Engineer: The target is a bacterial DUF3850 domain-containing protein.

Target sequence: MIHQLKVLPDYYQAVIDRRKTFEIRKNDRDFQVGDLVILKEFDGAEFTKRNAKAQITYICDYAQSEDYVVFSIKLIEIGSGRECQNVLT

Starting minibinder sequence: QSYEATQKARKAFIVYAEKLLKQYQAERKAAKKGSEEDEELKDAIGYLKALLAFLKNHPGQSAEAIKDTAYSSMPDFLKRKGLAEVVWALFGQ

Here is the predicted structure of the unmutated complex.
Amino acid sequence: MIHQLKVLPDYYQAVIDRRKTFEIRKNDRDFQVGDLVILKEFDGAEFTKRNAKAQITYICDYAQSEDYVVFSIKLIEIGSGRECQNVLT
Amino acid sequence: QSYEATQKARKAFIVYAEKLLKQYQAERKAAKKGSEEDEELKDAIGYLKALLAFLKNHPGQSAEAIKDTAYSSMPDFLKRKGLAEVVWALFGQ
Repeated sequence: MIHQLKVLPDYYQAVIDRRKTFEIRKNDRDFQVGDLVILKEFDGAEFTKRNAKAQITYICDYAQSEDYVVFSIKLIEIGSGRECQNVLT
Repeated sequence: QSYEATQKARKAFIVYAEKLLKQYQAERKAAKKGSEEDEELKDAIGYLKALLAFLKNHPGQSAEAIKDTAYSSMPDFLKRKGLAEVVWALFGQ
């Protein structure tokens, strides 16, 4: 499954630098090991068009029977957005 | 921040978060079910349990990683209660 997550610029930068590998998130969707996560940089008002693709590698199972989940991600691709559609000839 | 300073801060934060968790669990028992207070306390309790799991089970994280992981999804209720300032004092700058 593929999840899209908004990430503020400071935290987005930490992820692409591989300084931040864990997420604490509301358990409001079915996160599973192996799922893809698209981290979309969002400055609080607008998406900046920077995206990163990552995969969930571990989910902490004893802490998240409730409202929050802790999981780790591994970067797959630091993305250009998908904005180059019909402009590319 | 050095590895030793970070481990000291992490252990202190665990103790602090455990005290907060117990406090909010008790406050929630006294809160009216379905009230705004009840819902905010439920959310804070869930976040604190997740935060504690992260801190206890992944002790090798840098101060910056701990700060950013705690900040990125911190509930507004906990921000109003000063948790962001505690995180900054322990792992910031």

Analyst: Every structure and binding outcome discussed here is a computational prediction, not a measurement.

Engineer: The first trial is A65N, in the binder's third helix, where alanine only grazes target R19. What happens?

Analyst: Predicted binding is greatly improved, and A65N is carried forward. The asparagine rests against target K20 and hydrogen-bonds to T21, including its backbone. Binder N57 loses a hydrogen bond to target Y62, but anchoring a previously almost idle position probably outweighs that.

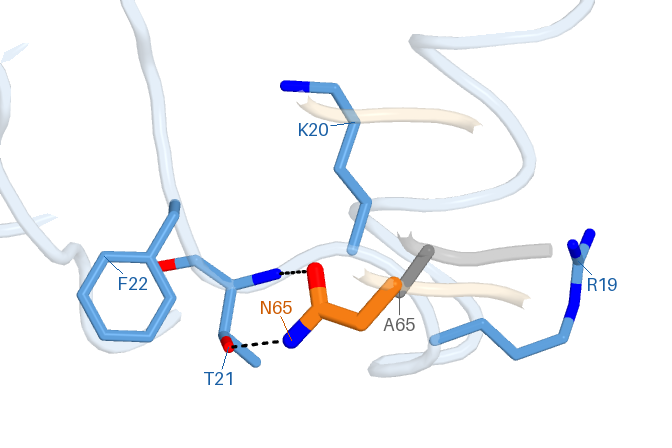
A65N is shown with the old side chain in gray, the new one in orange, and target R19, K20, T21 and F22 in blue. The close-ups each come from a single predicted structure, whose polar contacts are dashed; the text follows the consensus of the predictions, so the two can differ.

Engineer: In the second helix, binder F54 sits against target F22 and V70. What does F54L do?

Analyst: It is predicted to be harmless but brings no gain, so F54 stays. Leucine reaches the same two residues, which suggests that this hydrophobic patch does not require an aromatic partner.

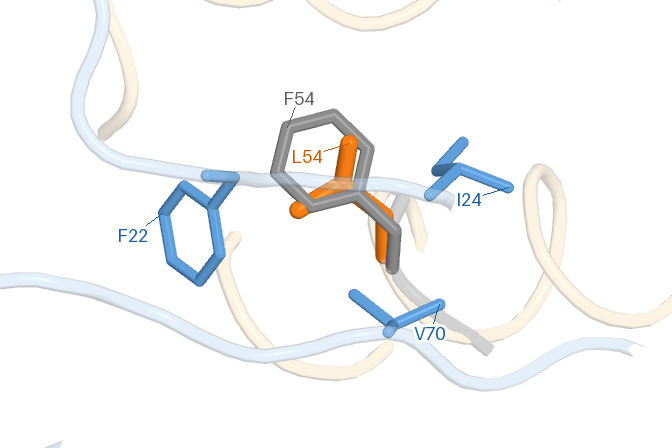
F54L is shown with target F22, I24 and V70.

Engineer: What about L51M, in the same helix, where leucine contacts target I24?

Analyst: Predicted binding is sharply reduced against the best design so far. Methionine still meets I24, and binder K42 adds contact with target D67, so the contacts don't explain the drop. Perhaps branched leucine fits more snugly than flexible methionine.

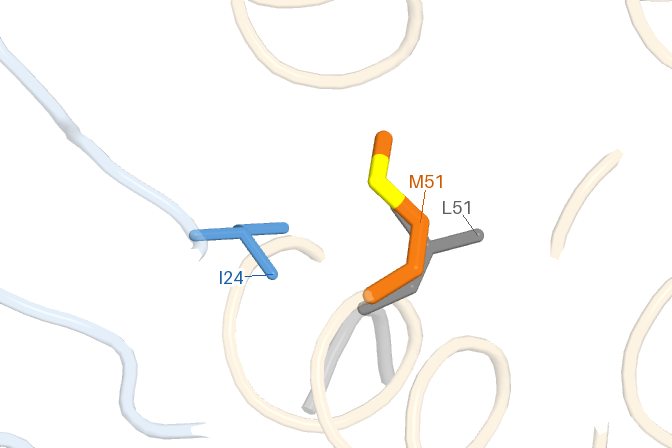
L51M is shown beside target I24.

Engineer: Next come Y47V and H58I together. Binder Y47 lies against target I24 and Y68, and binder H58, in a loop, against target F22 and Y58.

Analyst: Predicted binding is about unchanged, and neither is kept. Isoleucine retains the histidine's partners, while the smaller valine reaches only target Y68. Binder D43 loses its salt bridge to target K26, and binder S73 trades a hydrogen bond to the backbone of target I24 for packing. Both mutations could be neutral, or their effects could cancel.

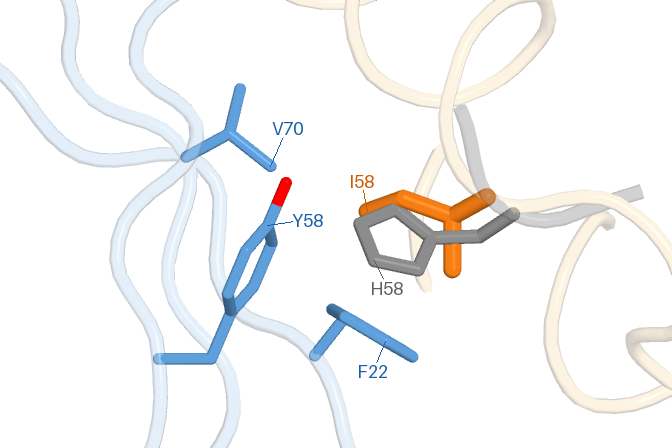
H58I is shown with target F22, Y58 and V70.

Engineer: Binder S72, in the third helix, touches target Y11. How does S72L fare?

Analyst: It is predicted to be very harmful. No reliable bound arrangement emerges, so the new contacts are unknown. The space beside Y11 may be too tight for leucine.

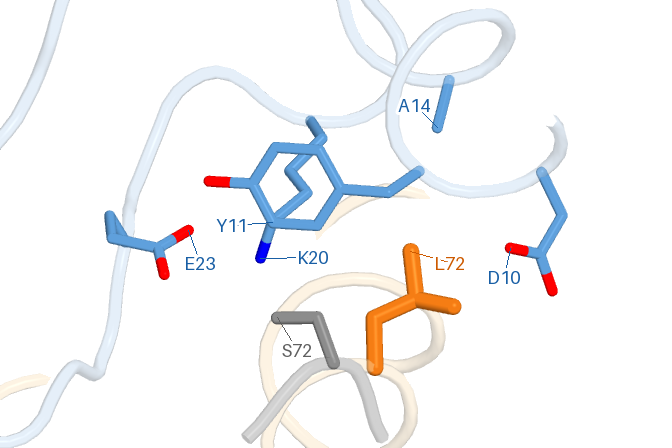
S72L is shown with target Y11, A14, K20 and E23.

Engineer: And T69F? That threonine, also in the third helix, rests on target F22 and I24.

Analyst: Predicted binding is greatly reduced, and the binder cannot be placed with confidence. Those hydrophobic neighbours might seem to suit phenylalanine, but its ring probably needs more room than they leave.

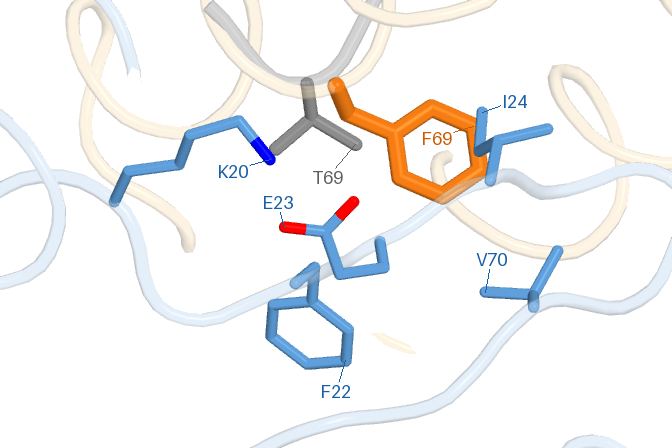
T69F is laid onto the earlier design's pose, near target K20, F22, E23 and I24.

Engineer: The next trial pairs K42D with A50V in the second helix. Binder K42 forms a salt bridge with target D67, while binder A50 just brushes target I24, Y68 and V70.

Analyst: The pair is predicted to be harmful. Valine makes fuller contact with those three residues and adds target V69, but the aspartate puts a negative charge near D67. Replacing attraction with repulsion is a plausible cause, though the valine's own effect cannot be separated.

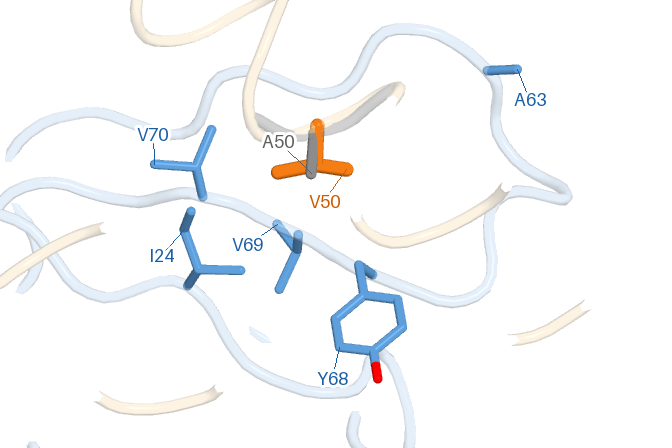
A50V is shown with target I24, Y68, V69 and V70.

Engineer: What does A50G alone do to that light contact with target I24, Y68 and V70?

Analyst: It leaves predicted binding much reduced. Glycine still skims I24 and V70 but no longer reaches Y68. Removing the methyl group may leave a gap, and glycine also tends to destabilize helices.

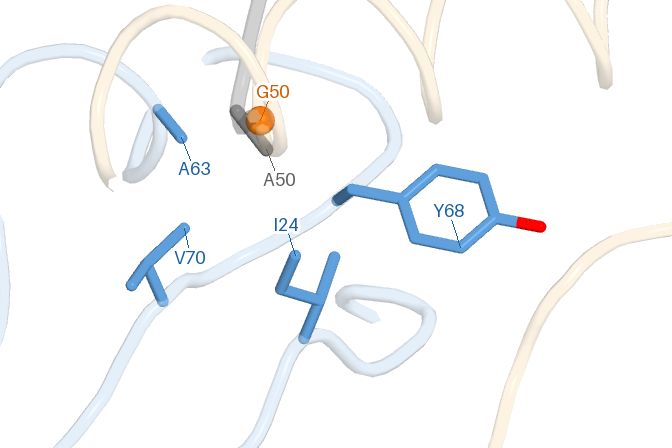
A50G is shown with target I24, A63, Y68 and V70.

Engineer: How about T69Y, replacing the threonine that meets target F22 and I24?

Analyst: This is predicted to be very harmful, with no dependable placement of the binder. As with phenylalanine, a large ring probably crowds the place where the helix meets the target's strand.

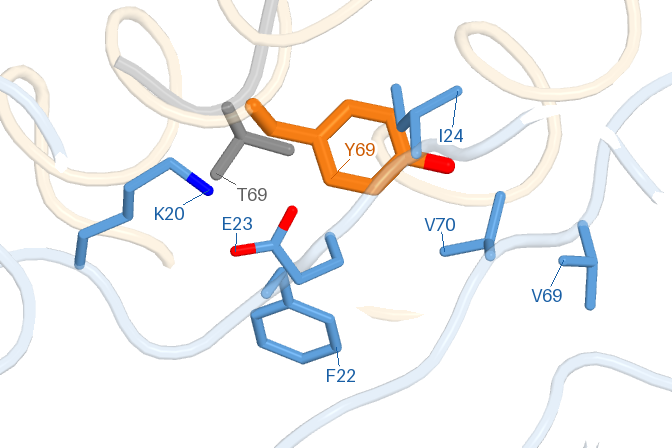
T69Y is laid onto the earlier design's pose, near target F22, E23, I24 and V70.

Engineer: Now K49N with T69V. Binder K49 has no consistent target partner, and T69 has its contacts with target F22 and I24.

Analyst: Together they are predicted to be strongly harmful, and the bound arrangement is uncertain. Valine is about the size of threonine but lacks its hydroxyl, so that group may matter. K49N could also be responsible, however.

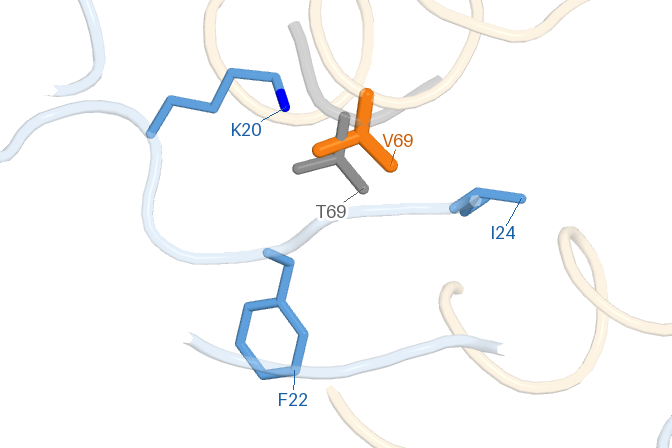
T69V is shown with target K20, F22 and I24.

Engineer: What happens with S72F, at the serine beside target Y11?

Analyst: Predicted binding is heavily reduced. The ring reaches target Y11, K20 and R25, but binder L51 loses contact with target I24, and binder N65 with target K20. Bulk here seems to disturb the fit elsewhere, which would also account for S72L.

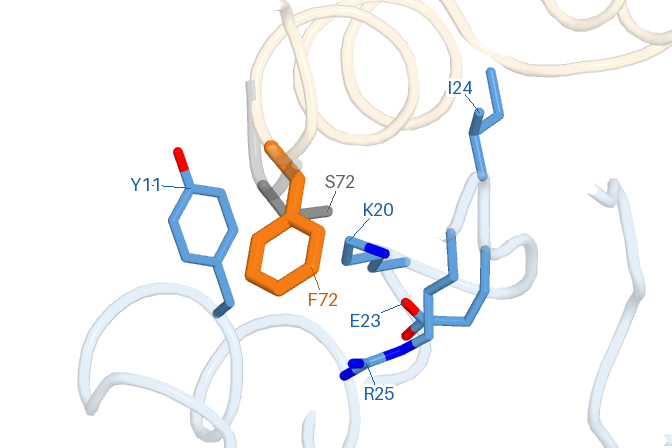
S72F is shown with target Y11, K20, I24 and R25.

Engineer: In the best design so far, binder E64, in the third helix, has only slight contact with target R19. What does E64M change?

Analyst: Predicted binding is essentially unchanged, and E64 stays. Methionine also just grazes R19, so this position appears to contribute little.

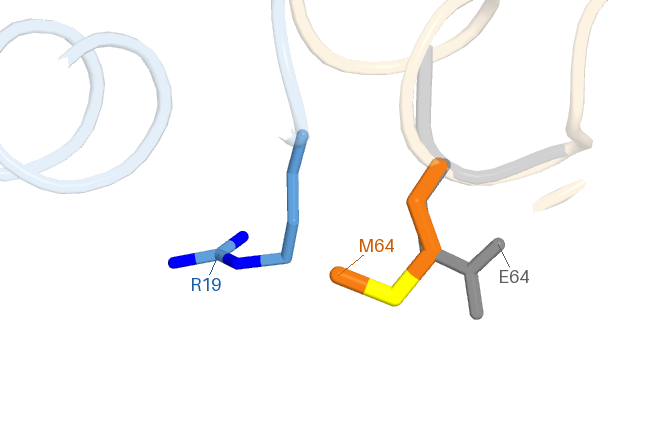
E64M is shown beside target R19.

Engineer: And F54H, where the phenylalanine lies on target F22 and V70?

Analyst: That mutation is predicted to be very harmful, although histidine keeps both contacts. Since leucine is tolerated, the likely problem is polarity: histidine's ring nitrogens are costly to bury against nonpolar side chains.

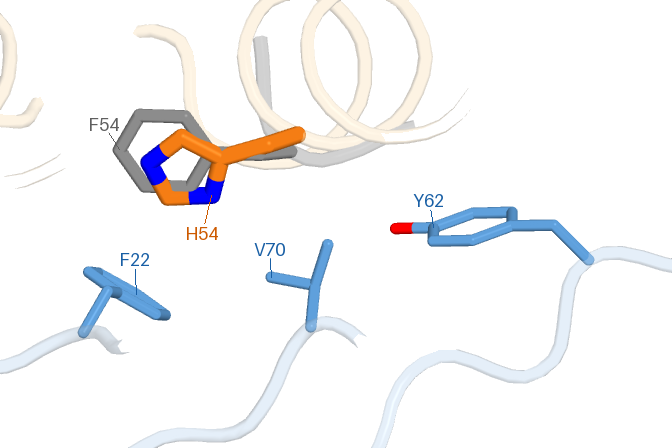
F54H is shown with target F22, Y62 and V70.

Engineer: Next are D43E and L51Y. Binder D43, in the second helix, forms a salt bridge with target K26 and both touches and hydrogen-bonds to target Y68. Binder L51 contacts target I24.

Analyst: Predicted binding is greatly reduced. Both new residues keep those interactions, while binder N65 loses its packing against target K20. The larger side chains may shift the binder. L51M makes the tyrosine a suspect, but this trial does not isolate it.

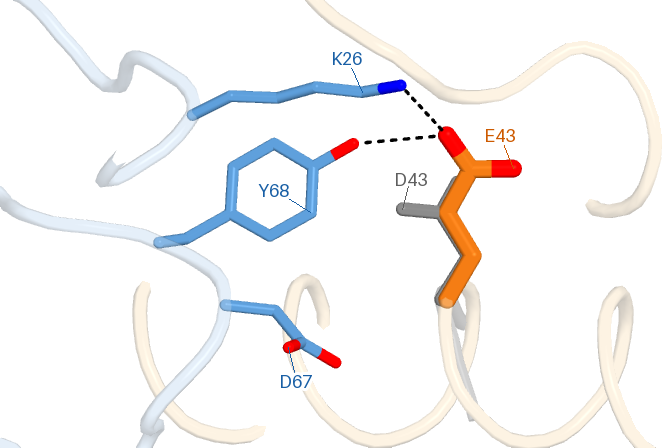
D43E is shown with target K26, D67 and Y68.

Engineer: What about D43N alone, at that link to target K26 and Y68?

Analyst: It is predicted to be harmful. Asparagine makes only faint contact with either residue, without the salt bridge or the hydrogen bond. Its size is close to aspartate's, so the negative charge is probably what counts.

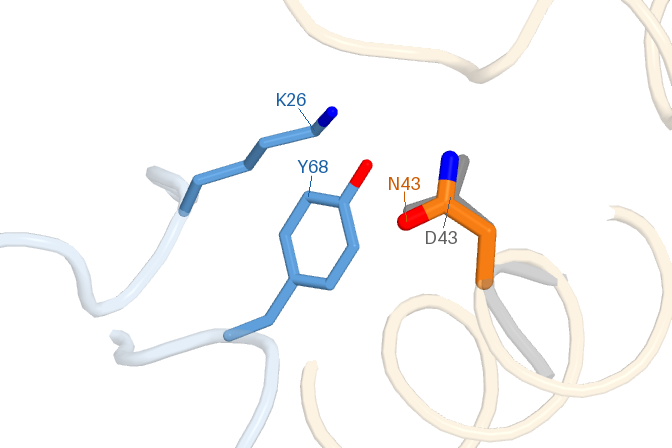
D43N is shown with target K26 and Y68.

Engineer: Q61N and P75I both alter binder loops. Q61 leans on target F22, and P75 lightly touches target Y68. What is the result?

Analyst: Predicted binding is severely reduced, with no trustworthy model of the complex. The shorter asparagine might fall short of F22, or losing proline might loosen its loop, but the two effects cannot be told apart.

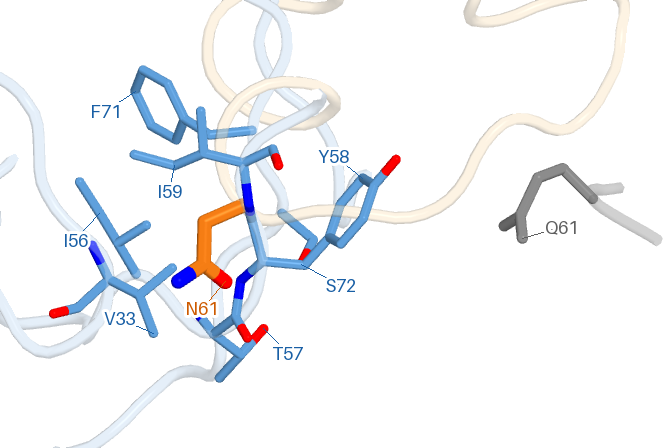
Q61N is laid onto the earlier design's pose, with target I56, T57, Y58 and I59.

Engineer: How does H58F fare, at the loop histidine that meets target F22 and Y58?

Analyst: It is predicted to be helpful, and joins A65N in the best design so far. Phenylalanine keeps both partners, and its nonpolar ring probably suits these aromatic neighbours better. Isoleucine here gives no net gain, but it is accompanied by Y47V, so the comparison is imperfect.

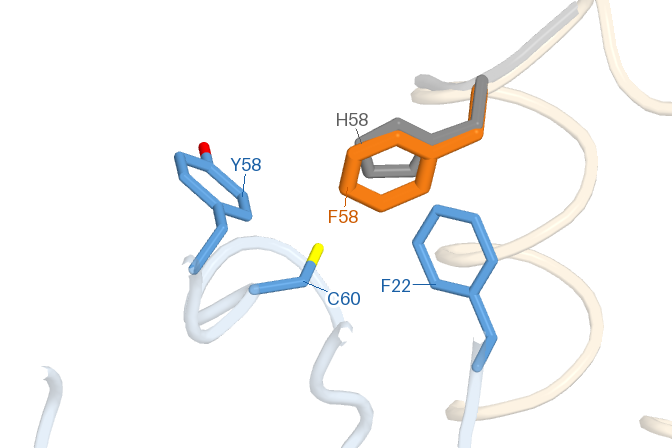
H58F is shown with target F22, Y58 and C60.

Engineer: On that design come Y71L and S73E. Binder Y71, in the third helix, contacts target Y11, and binder S73, in the following loop, hydrogen-bonds to the backbone of target I24.

Analyst: Predicted binding is improved, and both are carried forward. Leucine stays against Y11, while glutamate lies along target R25 and forms a salt bridge with it. Binder D43 loses its salt bridge to target K26, and binder E64 loses the packing and salt bridge it has with target R19 in the H58F design. The new charge pair may outweigh these losses, though neither mutation can be credited alone.

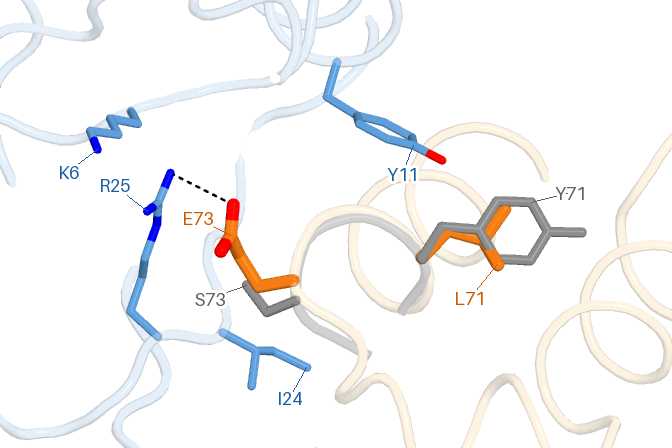
S73E and Y71L are shown with target K6, Y11, I24 and R25.

Engineer: And T69I, at the threonine against target F22 and I24?

Analyst: It is predicted to be very harmful. Isoleucine keeps both contacts and adds target K20, and binder E64 and N65 gain polar links to target R19. However, binder N57 and F58 come away from target C60, and N65 from K20. Even a modestly larger, nonpolar side chain seems to change how the binder sits.

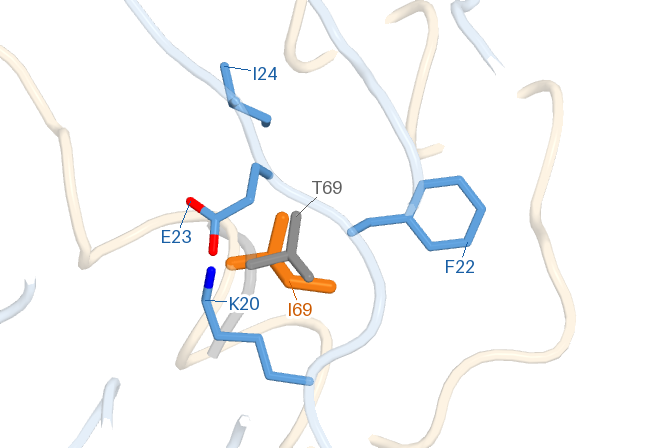
T69I is shown with target K20, F22, E23 and I24.

Engineer: Which design is best overall?

Analyst: The one carrying H58F, A65N, Y71L and S73E. Its predicted binding is greatly improved over the start, and its interface is modelled with confidence.

Final sequence: QSYEATQKARKAFIVYAEKLLKQYQAERKAAKKGSEEDEELKDAIGYLKALLAFLKNFPGQSAENIKDTALSEMPDFLKRKGLAEVVWALFGQ

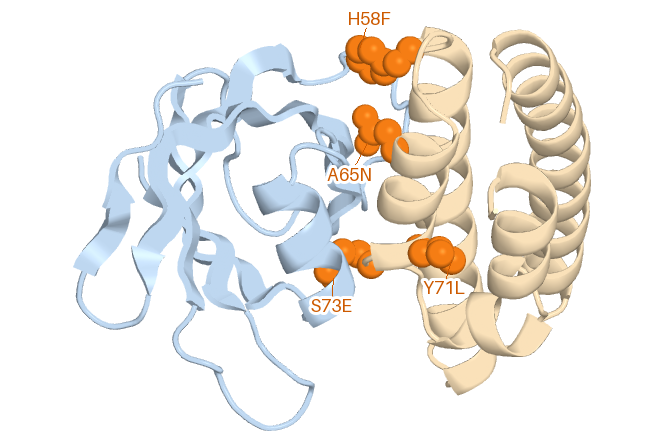
The final complex is shown with the target in pale blue, the binder in pale orange, and side chains that differ from the start as orange spheres.

Engineer: So what does this target want from a binder?

Analyst: The predictions favor a closely fitted, mostly hydrophobic surface over target F22, I24, Y58, Y68 and V70. On the binder, that means alanine at 50, leucine at 51, phenylalanine or leucine at 54, phenylalanine at 58 and threonine at 69. Beside target Y11, they favor a small serine at binder position 72, with leucine or tyrosine at 71.

Around that core, they favor matched polar partners. Binder N65, hydrogen-bonding to target T21, gives the largest predicted gain. Binder D43 hydrogen-bonds to target Y68, while binder K42 and E73 pair with target D67 and R25, respectively, although those two positions are only varied alongside other mutations.

The predictions disfavor extra bulk at binder positions 69 and 72, glycine at 50, methionine at 51, histidine at 54, loss of the charge at 43, and probably a negative charge facing target D67. Added contacts appear to be a poor trade when they disturb the fit of the core.